# Antibody variants against a Chryseobacterium muconolactone isomerase domain-containing protein

The starting design is an antibody Fv that sits across a helix of a muconolactone isomerase domain-containing protein from Chryseobacterium and reaches a neighboring strand. All structures and outcomes here are computed predictions, with no experiment to confirm them.

Target sequence: MIKMKTVIANVINDLAKIPNLDELMPKEMARATELVEQGTLKHLFIKDDHMGAVLVLANVNAEEAKKVMESFPMFPHFQEIIYTETEQSF

Starting design: VH: QVQLVQSGAEVKKPGSSVKVSCKASGYTFSKSAIHWVRQAPGQGLEWMGIIILQLDMTYYNQRFKGRVTITADESTSTAYMELSSLRSEDTAVYYCARVNTDNPARVYWGQGTLVTVSS VL: DIVMTQTPLSLSVTPGQPASISCRSSQSLLDSAGDTLLHWYLQKPGQSPQLLIYKVSDRVSGVPDRFSGSGSGTDFTLKISRVEAEDVGVYYCMQHLQIPDTFGQGTKLEIK

Co-folded model of the target and the binder:
């Protein structure tokens, strides 16, 4: 049984501090959609305090996960990203 | 093999609503995004919205805000698009479409559903 | 919204002759990952749209090599080196850089 390599990206972000949010959000949503359609973005969890999100990235190593996160239009505004390498058990 | 089969043609009166179904097979429904696109007779393609099942999110073209509702039923692998307050200019063929996650260069389209709005 | 503008809106072509369709976007379609999210669709008479070319120049499997795409930034071209009868239909460019996805007006290709 081959277990899937995943990376958890925990994003700390404050949307209120993004000066061009109205311009970036439509592009962010399209990028997220593309990543879902590619099979790379498995899950996205919006934090209850609205200070970021948790993303589950499939079939990537840590280096590839960093490149995926850097491809989001809002990446320059992310305060911090904590990456955790994982293996999906089931 | 991936298939998207839509509900049949409908004739509706102005002011009513229509709900078009799009049944999917041949892939994991919960790991997909379903786009809705319409085409008025003799006109071009117009993107209406998307449901991203993997993220439990929906987004709508602003032109339809307030009139379009996109939903899904995972137990039946079926997506729905409902358009309310119908007008004659809503007469169109309505398509659902999905990108293949195993081969993103492949896009699957439903056969289209003609909705005619007439008095 | 990103506005997509196609020229010409109609083409009438003798079989065996080349055809060229231009598409311009109101802003660059280059994403932060280095991809340009411009796609070409063909809708044959009575059919659903079908993807021909994705990301400017990549042909979908099964699309003949007489179809080619090129361009960058905001200016894109679809070329058919030798038009055949089966190429009849309406060609659309489409951007996927931002929601809502938007299409050009379409270019109707006919055989004369």
């Amino acid at each position: 049984m081959i277990k899937m390599k995943t990376v958890i990206a925990n994003v700390i972000n404050d949307l209120a501090k993004i000066p061009n949010l109205d311009e970036l959000m439509p592009k962010e949503m399209a990028r997220a959609t593309e990543l879902v359609e590619q099979g790379t973005l498995k899950h996205l969890f919006i934090k209850d305090d609205h200070m970021g999100a948790v993303l589950v990235l499939a079939n990537v190593n840590a280096e590839e996960a960093k490149k995926v996160m850097e491809s989001f239009p809002m990446f320059p505004h992310f305060q911090e990203i904590i990456y955790t390498e994982t293996e999906q058990s089931f | 093999q991936v298939q998207l089969v839509q509900s049949g043609a409908e004739v509706k009166k102005p002011g009513s609503s229509v709900k078009v179904s799009c049944k999917a097979s041949g892939y994991t429904f919960s790991k997909s995004a379903i786009h809705w696109v319409r085409q008025a007779p003799g006109q071009g393609l117009e993107w209406m919205g998307i449901i991203i099942l993997q993220l439990d999110m929906t987004y709508y073209n602003q032109r339809f805000k307030g009139r379009v509702t996109i939903t899904a039923d995972e137990s039946t692998s079926t997506a729905y698009m409902e358009l309310s307050s119908l007008r004659s200019e809503d007469t169109a063929v309505y398509y659902c479409a999905r990108v293949n996650t195993d081969n993103p260069a492949r896009v699957y389209w439903g056969q289209g559903t003609l909705v005619t709005v007439s008095s | 919204d990103i506005v997509m503008t196609q020229t010409p809106l109609s083409l009438s072509v003798t079989p065996g002759q080349p055809a060229s369709i231009s598409c311009r976007s109101s802003q660059s379609l280059l994403d932060s990952a280095g991809d340009t999210l411009l796609h070409w669709y063909l809708q044959k008479p009575g059919q659903s749209p079908q993807l021909l070319i994705y990301k400017v120049s990549d042909r979908v499997s099964g699309v003949p090599d007489r179809f080619s795409g090129s361009g960058s930034g905001t200016d894109f071209t679809l070329k058919i080196s030798r038009v055949e009868a089966e190429d009849v239909g309406v060609y659309y460019c489409m951007q996927h850089l931002q929601i809502p996805d938007t299409f050009g007006q379409g270019t109707k290709l006919e055989i004369k």

Binder residues carry H: for the heavy chain or L: for the light chain, and target residues have no prefix. Numbering is sequential along each chain.

CDR-H2 lays H:I52 against T33 and V36, H:Y59 against M29, and H:L55 against V36, L41, H43 and L44. H:H35 and H:V99 meet E37. CDR-L3 covers P26, K27, M29 and A30, while CDR-L1 touches S71 and places L:D31 and L:D35 near the similarly charged E34.

## The heavy-chain loops along the helix and strand

What does H:N100D do in CDR-H3?

The variant scores above the starting design and is carried forward. Both asparagine and aspartate only graze E37, so the contacts do not explain the gain.

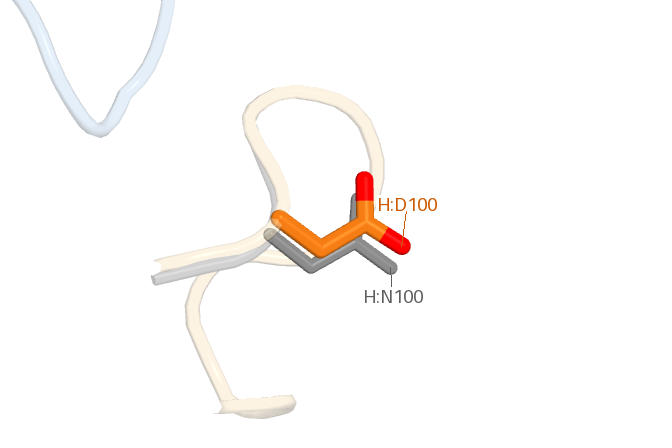
H:N100D has no target residue near enough to draw; close-ups show old side chains in gray, new ones in orange and target residues in blue. In every panel, a dashed line is a polar contact in that particular model; only those that persist from model to model count as bonds in the text.

How does H:Y59R fare together with L:S32P?

The pair is expected to make a weaker binder than the best design so far. The pose changes: arginine hydrogen-bonds to the I18 backbone, whereas tyrosine rested on M29, and proline trades serine's S71 contacts for P76 and H77. Either substitution could be responsible.

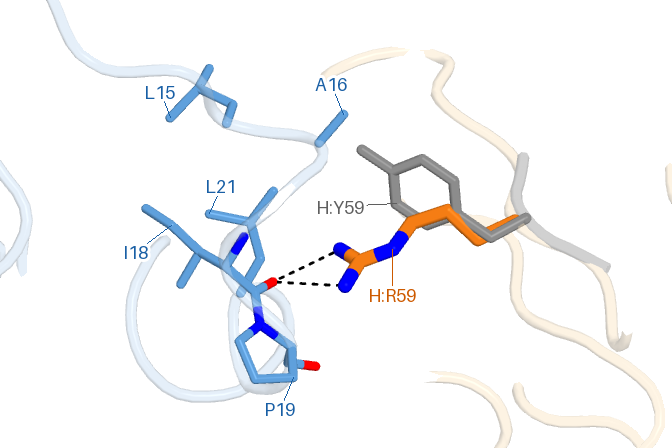
H:Y59R appears near target I18, P19 and L21, with the old binder laid onto the new pose.

What about H:Y59V alone?

It scores far below the best design so far, and no reliable pose emerges. Valine is probably too short to replace the aromatic ring against M29.

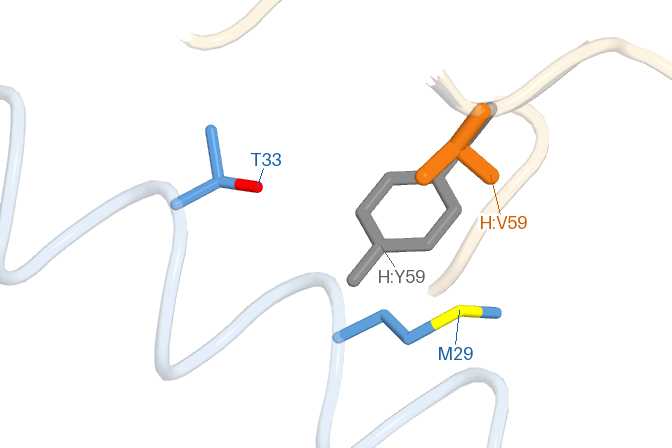
H:Y59V is overlaid on the earlier pose beside target M29 and T33.

Does the isomer swap H:L55I matter?

Yes, a weaker binder is expected. Isoleucine touches L21 instead of V36, L41, H43 and L44. H:Q54 also loses its hydrogen bond to the K42 backbone, and H:M57 leaves L44. Branching closer to the backbone may fit this patch less well.

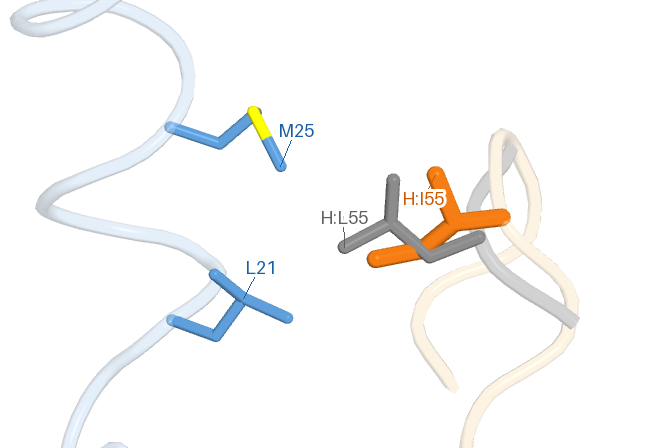
H:L55I appears near target L21 and M25, with the old binder laid onto the new pose.

## The light-chain loops and CDR-H2

What follows from L:S32T with L:L37Q in CDR-L1?

This variant is expected to be a stronger binder, and both substitutions are kept. Threonine preserves serine's packing and backbone hydrogen bond at S71. Glutamine hydrogen-bonds to E34, which leucine merely leaned on, plausibly a better match for a carboxylate. L:H96 also gains contacts with A30 and T33.

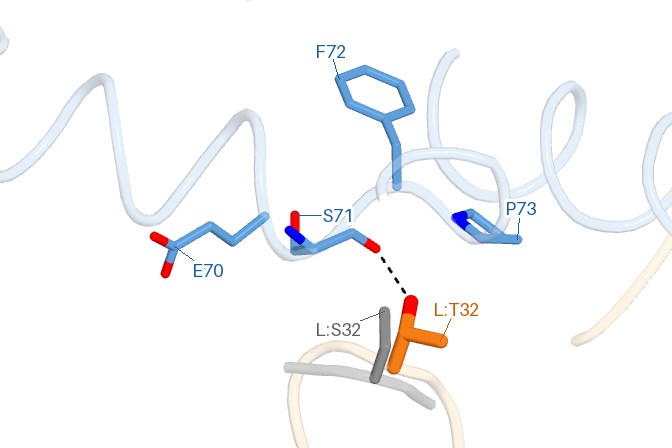
L:S32T is shown with target E70, S71, F72 and P73.

What if L:T32S restores the serine?

The variant scores about level, so L:T32 stays. Serine still touches S71, though here without the hydrogen bond. This points to L:L37Q as the main source of the preceding gain.

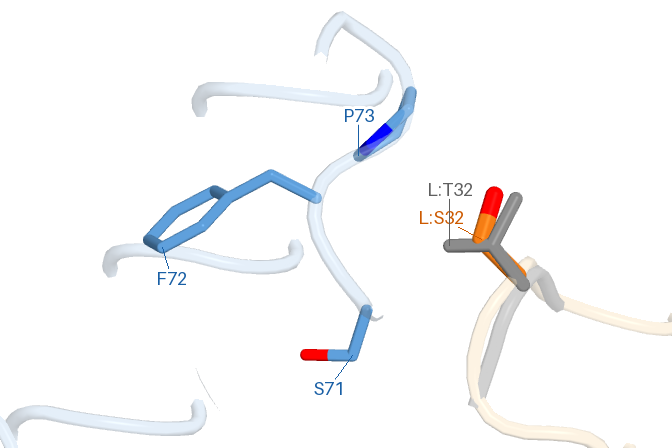
L:T32S is shown with target S71, F72 and P73.

How do H:L55M and L:I99W perform together?

They score below the best design so far. In CDR-L3, tryptophan keeps isoleucine's backbone hydrogen bond with P26 and its packing against M29 and A30. Methionine retains only L44 among leucine's partners, while H:Q54 loses V36 and H:M57 loses L44. The losses suggest H:L55M is the cause, though it is not tested alone.

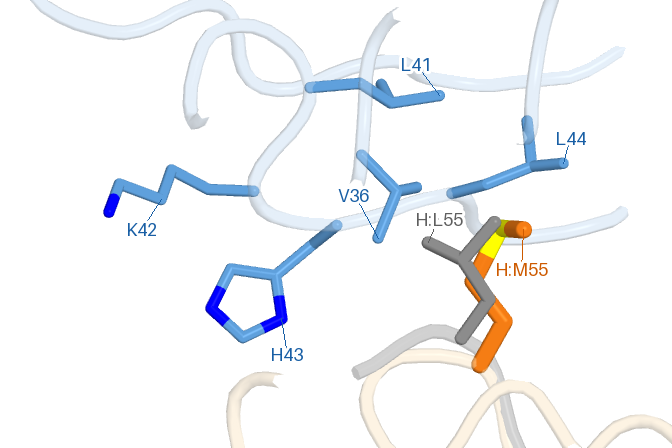
H:L55M is shown with target V36 and L41 through L44.

What is the effect of L:H96A in CDR-L3?

A much weaker binder is expected. Histidine lies against A30 and T33 and hydrogen-bonds to the A30 backbone, while the alanine variant cannot be placed with confidence. This position probably needs a side chain long enough to reach the helix.

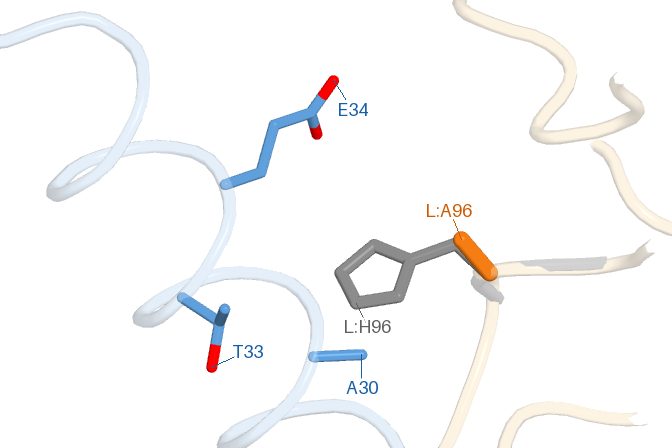
L:H96A is overlaid on the earlier pose beside target A30, T33 and E34.

Where does the combination of H:I52L, H:M57K and L:H96K land?

It scores below the best design so far. In a different pose, H:L52 meets L21 instead of T33 and V36, and H:K57 hydrogen-bonds to target H50 instead of touching L44. L:K96 leaves A30 and T33 for N20 and a salt bridge with D22. New polar contacts need not compensate for leaving the original site.

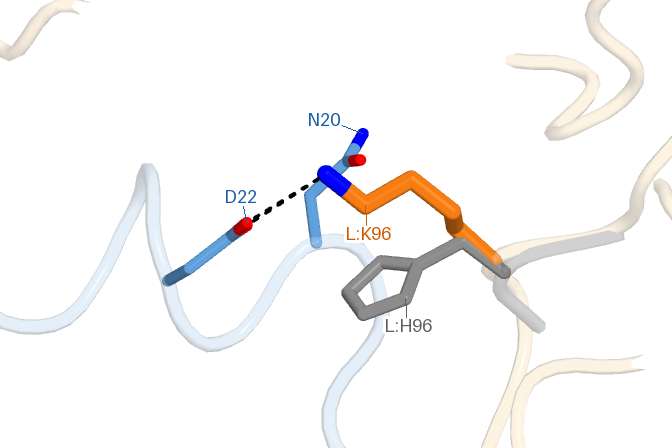
L:H96K appears near target N20 and D22, with the old binder laid onto the new pose.

## The helix face from M29 to E37

What happens with H:I52S and H:V99K?

The variant is expected to be a weaker binder. Lysine keeps valine's contact with E37 and adds a salt bridge, but serine loses T33 and scarcely reaches V36. Although H:I50 picks up T33, H:L55 loses H43 and H:M57 loses L44. Looser CDR-H2 packing may outweigh the added charge pair.

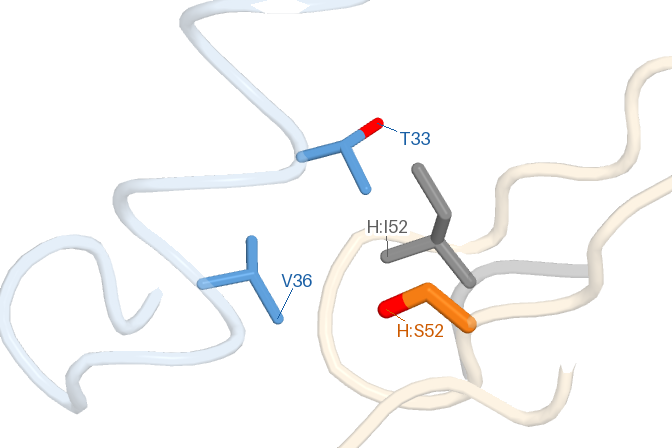
H:I52S is shown with target T33 and V36.

How does a variant with H:L55N, H:Y59R and L:I99T compare?

It scores far below the best design so far. The antibody repositions, with H:N55 on L21 rather than the strand and H:R59 bonding to the backbones of L15, A16 and I18 rather than covering M29. L:T99 has no lasting contact in place of P26, M29 and A30. Making these packing residues more polar together probably removes much of what holds the pose.

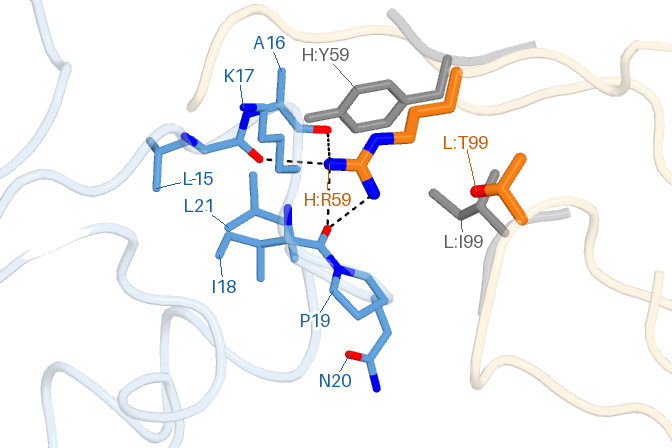
H:Y59R and L:I99T appear with target L15 through L21, the old binder laid onto the new pose.

What comes of H:V99H, L:T32S and L:K55N?

Together they are expected to give a weaker binder. Histidine adds a hydrogen bond to E37, which H:P104 now also touches. However, asparagine gives up the CDR-L2 lysine's salt bridge with E34, serine drops the S71 hydrogen bond, and H:Q54 loses V36. Since L:T32S alone changes little, the missing salt bridge is a plausible cause, though H:V99H may contribute.

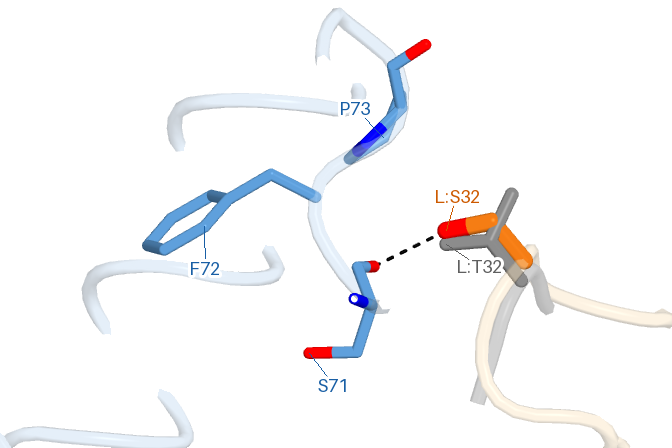
L:T32S is drawn beside target S71, F72 and P73.

How does CDR-H2 respond to H:I52Y?

The variant scores far below the best design so far and yields no dependable pose. Isoleucine fits against T33 and V36, where a tyrosine ring is probably too bulky.

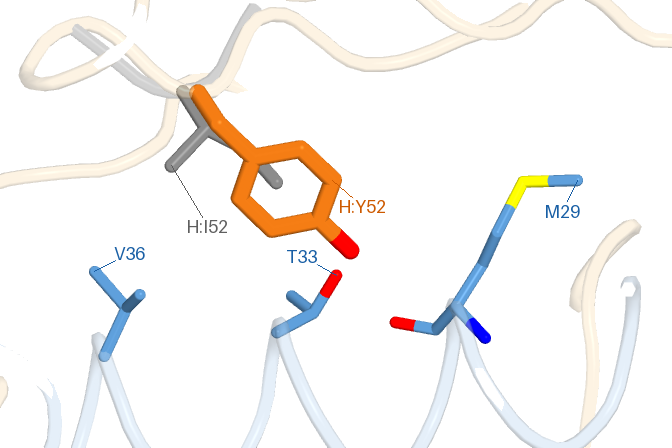
H:I52Y is overlaid on the earlier pose beside target M29, T33 and V36.

What do H:I52L, L:T32S and L:H96K do together?

They score above the best design so far, and all are carried forward. Leucine keeps T33 and V36, and serine touches S71 and P73 without threonine's hydrogen bond. Lysine exchanges histidine's A30 and T33 contacts for a salt bridge with E37, which plausibly suits this acidic stretch, although its share is not isolated. H:I52L and L:H96K also appear in the lower-scoring variant with H:M57K, casting suspicion on that substitution.

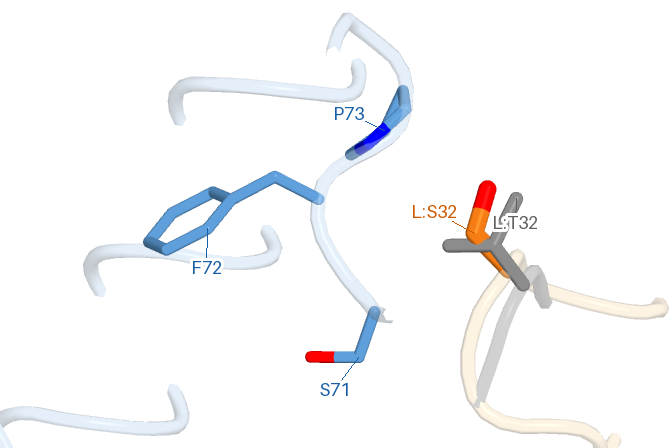
L:T32S appears with target S71, F72 and P73.

## The rim and the neighboring packing sites

What is the result of H:I50T with H:D100E?

This is expected to be a much weaker binder. H:I50 only brushes T33 and E37, and H:D100 only brushes E37. Their replacements hold no steady contact and the pose changes. Such faint contacts do not explain so large a drop.

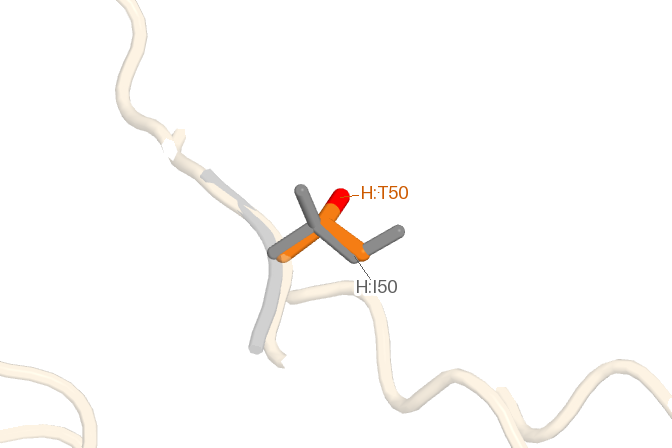
H:I50T is shown with the old binder laid onto the new pose and no target residue near enough to draw.

Does H:T101K in CDR-H3 change anything?

It scores about the same and is not adopted. Threonine skims E37, Q38 and G39, and lysine finds no stable partner, so little seems to depend on either side chain.

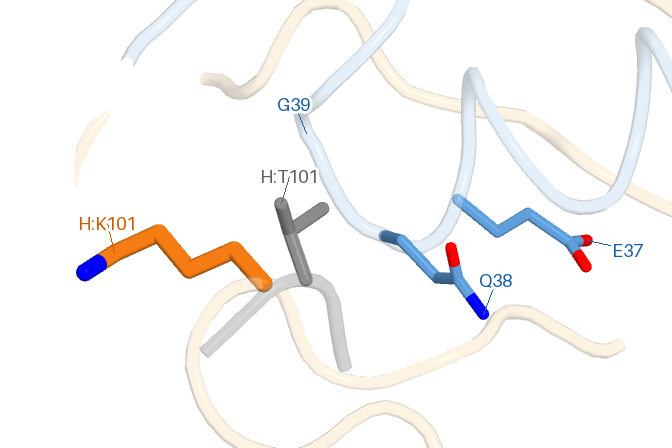
H:T101K is shown with target E37, Q38 and G39.

How do H:I50N, H:L55I and H:T101N fare?

The combination scores far below the best design so far. In an altered pose, H:I55 lies against M25 and I46, away from leucine's patch. H:N50 loses the faint helix contacts, and H:N101 grazes P26 instead of the helix end. The result agrees with H:L55I alone, but the other substitutions may add to it.

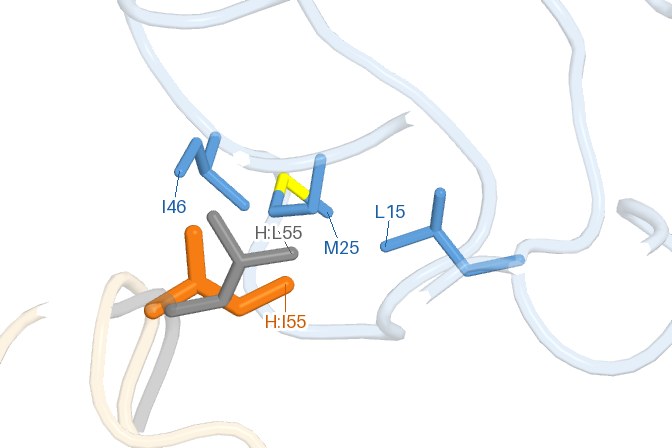
H:L55I appears near target L15, M25 and I46, with the old binder laid onto the new pose.

What about H:Y59V with L:K96R and L:Q98F?

A much weaker binder is expected. Arginine preserves the E37 salt bridge, but valine hardly reaches M29. Phenylalanine stays against P26 and K27 without glutamine's hydrogen bond, and L:Q27 and L:L97 also lose K27. H:Y59V is a likely contributor, given its large cost alone.

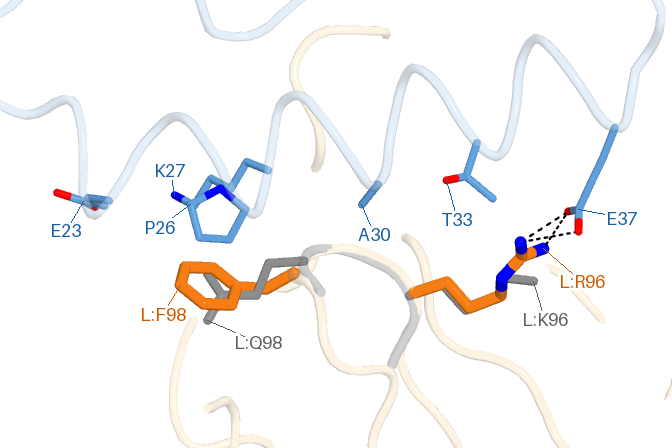
L:Q98F and L:K96R are shown with target P26, K27, A30, T33 and E37.

## The whole interface

The best design overall carries H:I52L, H:N100D, L:L37Q and L:H96K, with L:S32 as at the start. It scores far above the starting design, and its interface is predicted with confidence.

Its sequence: VH: QVQLVQSGAEVKKPGSSVKVSCKASGYTFSKSAIHWVRQAPGQGLEWMGIILLQLDMTYYNQRFKGRVTITADESTSTAYMELSSLRSEDTAVYYCARVDTDNPARVYWGQGTLVTVSS VL: DIVMTQTPLSLSVTPGQPASISCRSSQSLLDSAGDTQLHWYLQKPGQSPQLLIYKVSDRVSGVPDRFSGSGSGTDFTLKISRVEAEDVGVYYCMQKLQIPDTFGQGTKLEIK

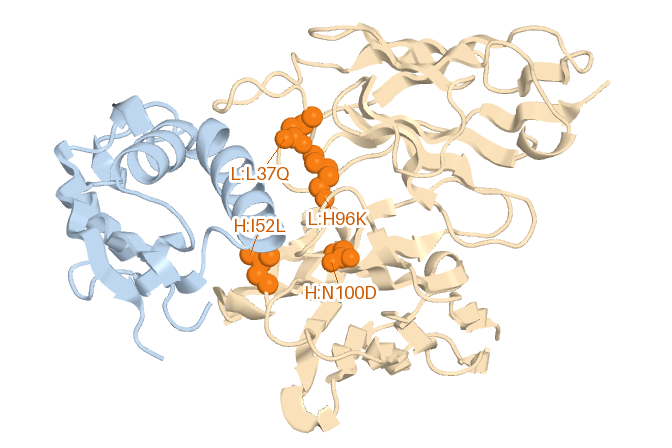
The final complex shows the target in pale blue, the binder in pale orange and side chains that differ from the start as orange spheres.

The predictions favor closely fitted hydrophobic side chains in CDR-H2: leucine or isoleucine at H:52 against T33 and V36, leucine at H:55 between helix and strand, methionine at H:57 on L44, and tyrosine at H:59 on M29.

They also favor polar or positive partners for the helix's glutamates, with L:Q37 and L:K55 at E34, and H:H35 and L:K96 at E37. L:Q27, L:Q98 and L:I99 hold the start of the helix around P26 and K27. Aspartate is preferred at H:100 for reasons the contacts do not show, while L:32 accepts serine or threonine and H:101 accepts threonine or lysine.

The predictions argue against a bulky ring at H:52, isoleucine at H:55, and short side chains at H:59 or L:96. Combinations that put more polar residues into the CDR-H2 packing surface, including H:50, also score lower, even when they add hydrogen bonds or salt bridges.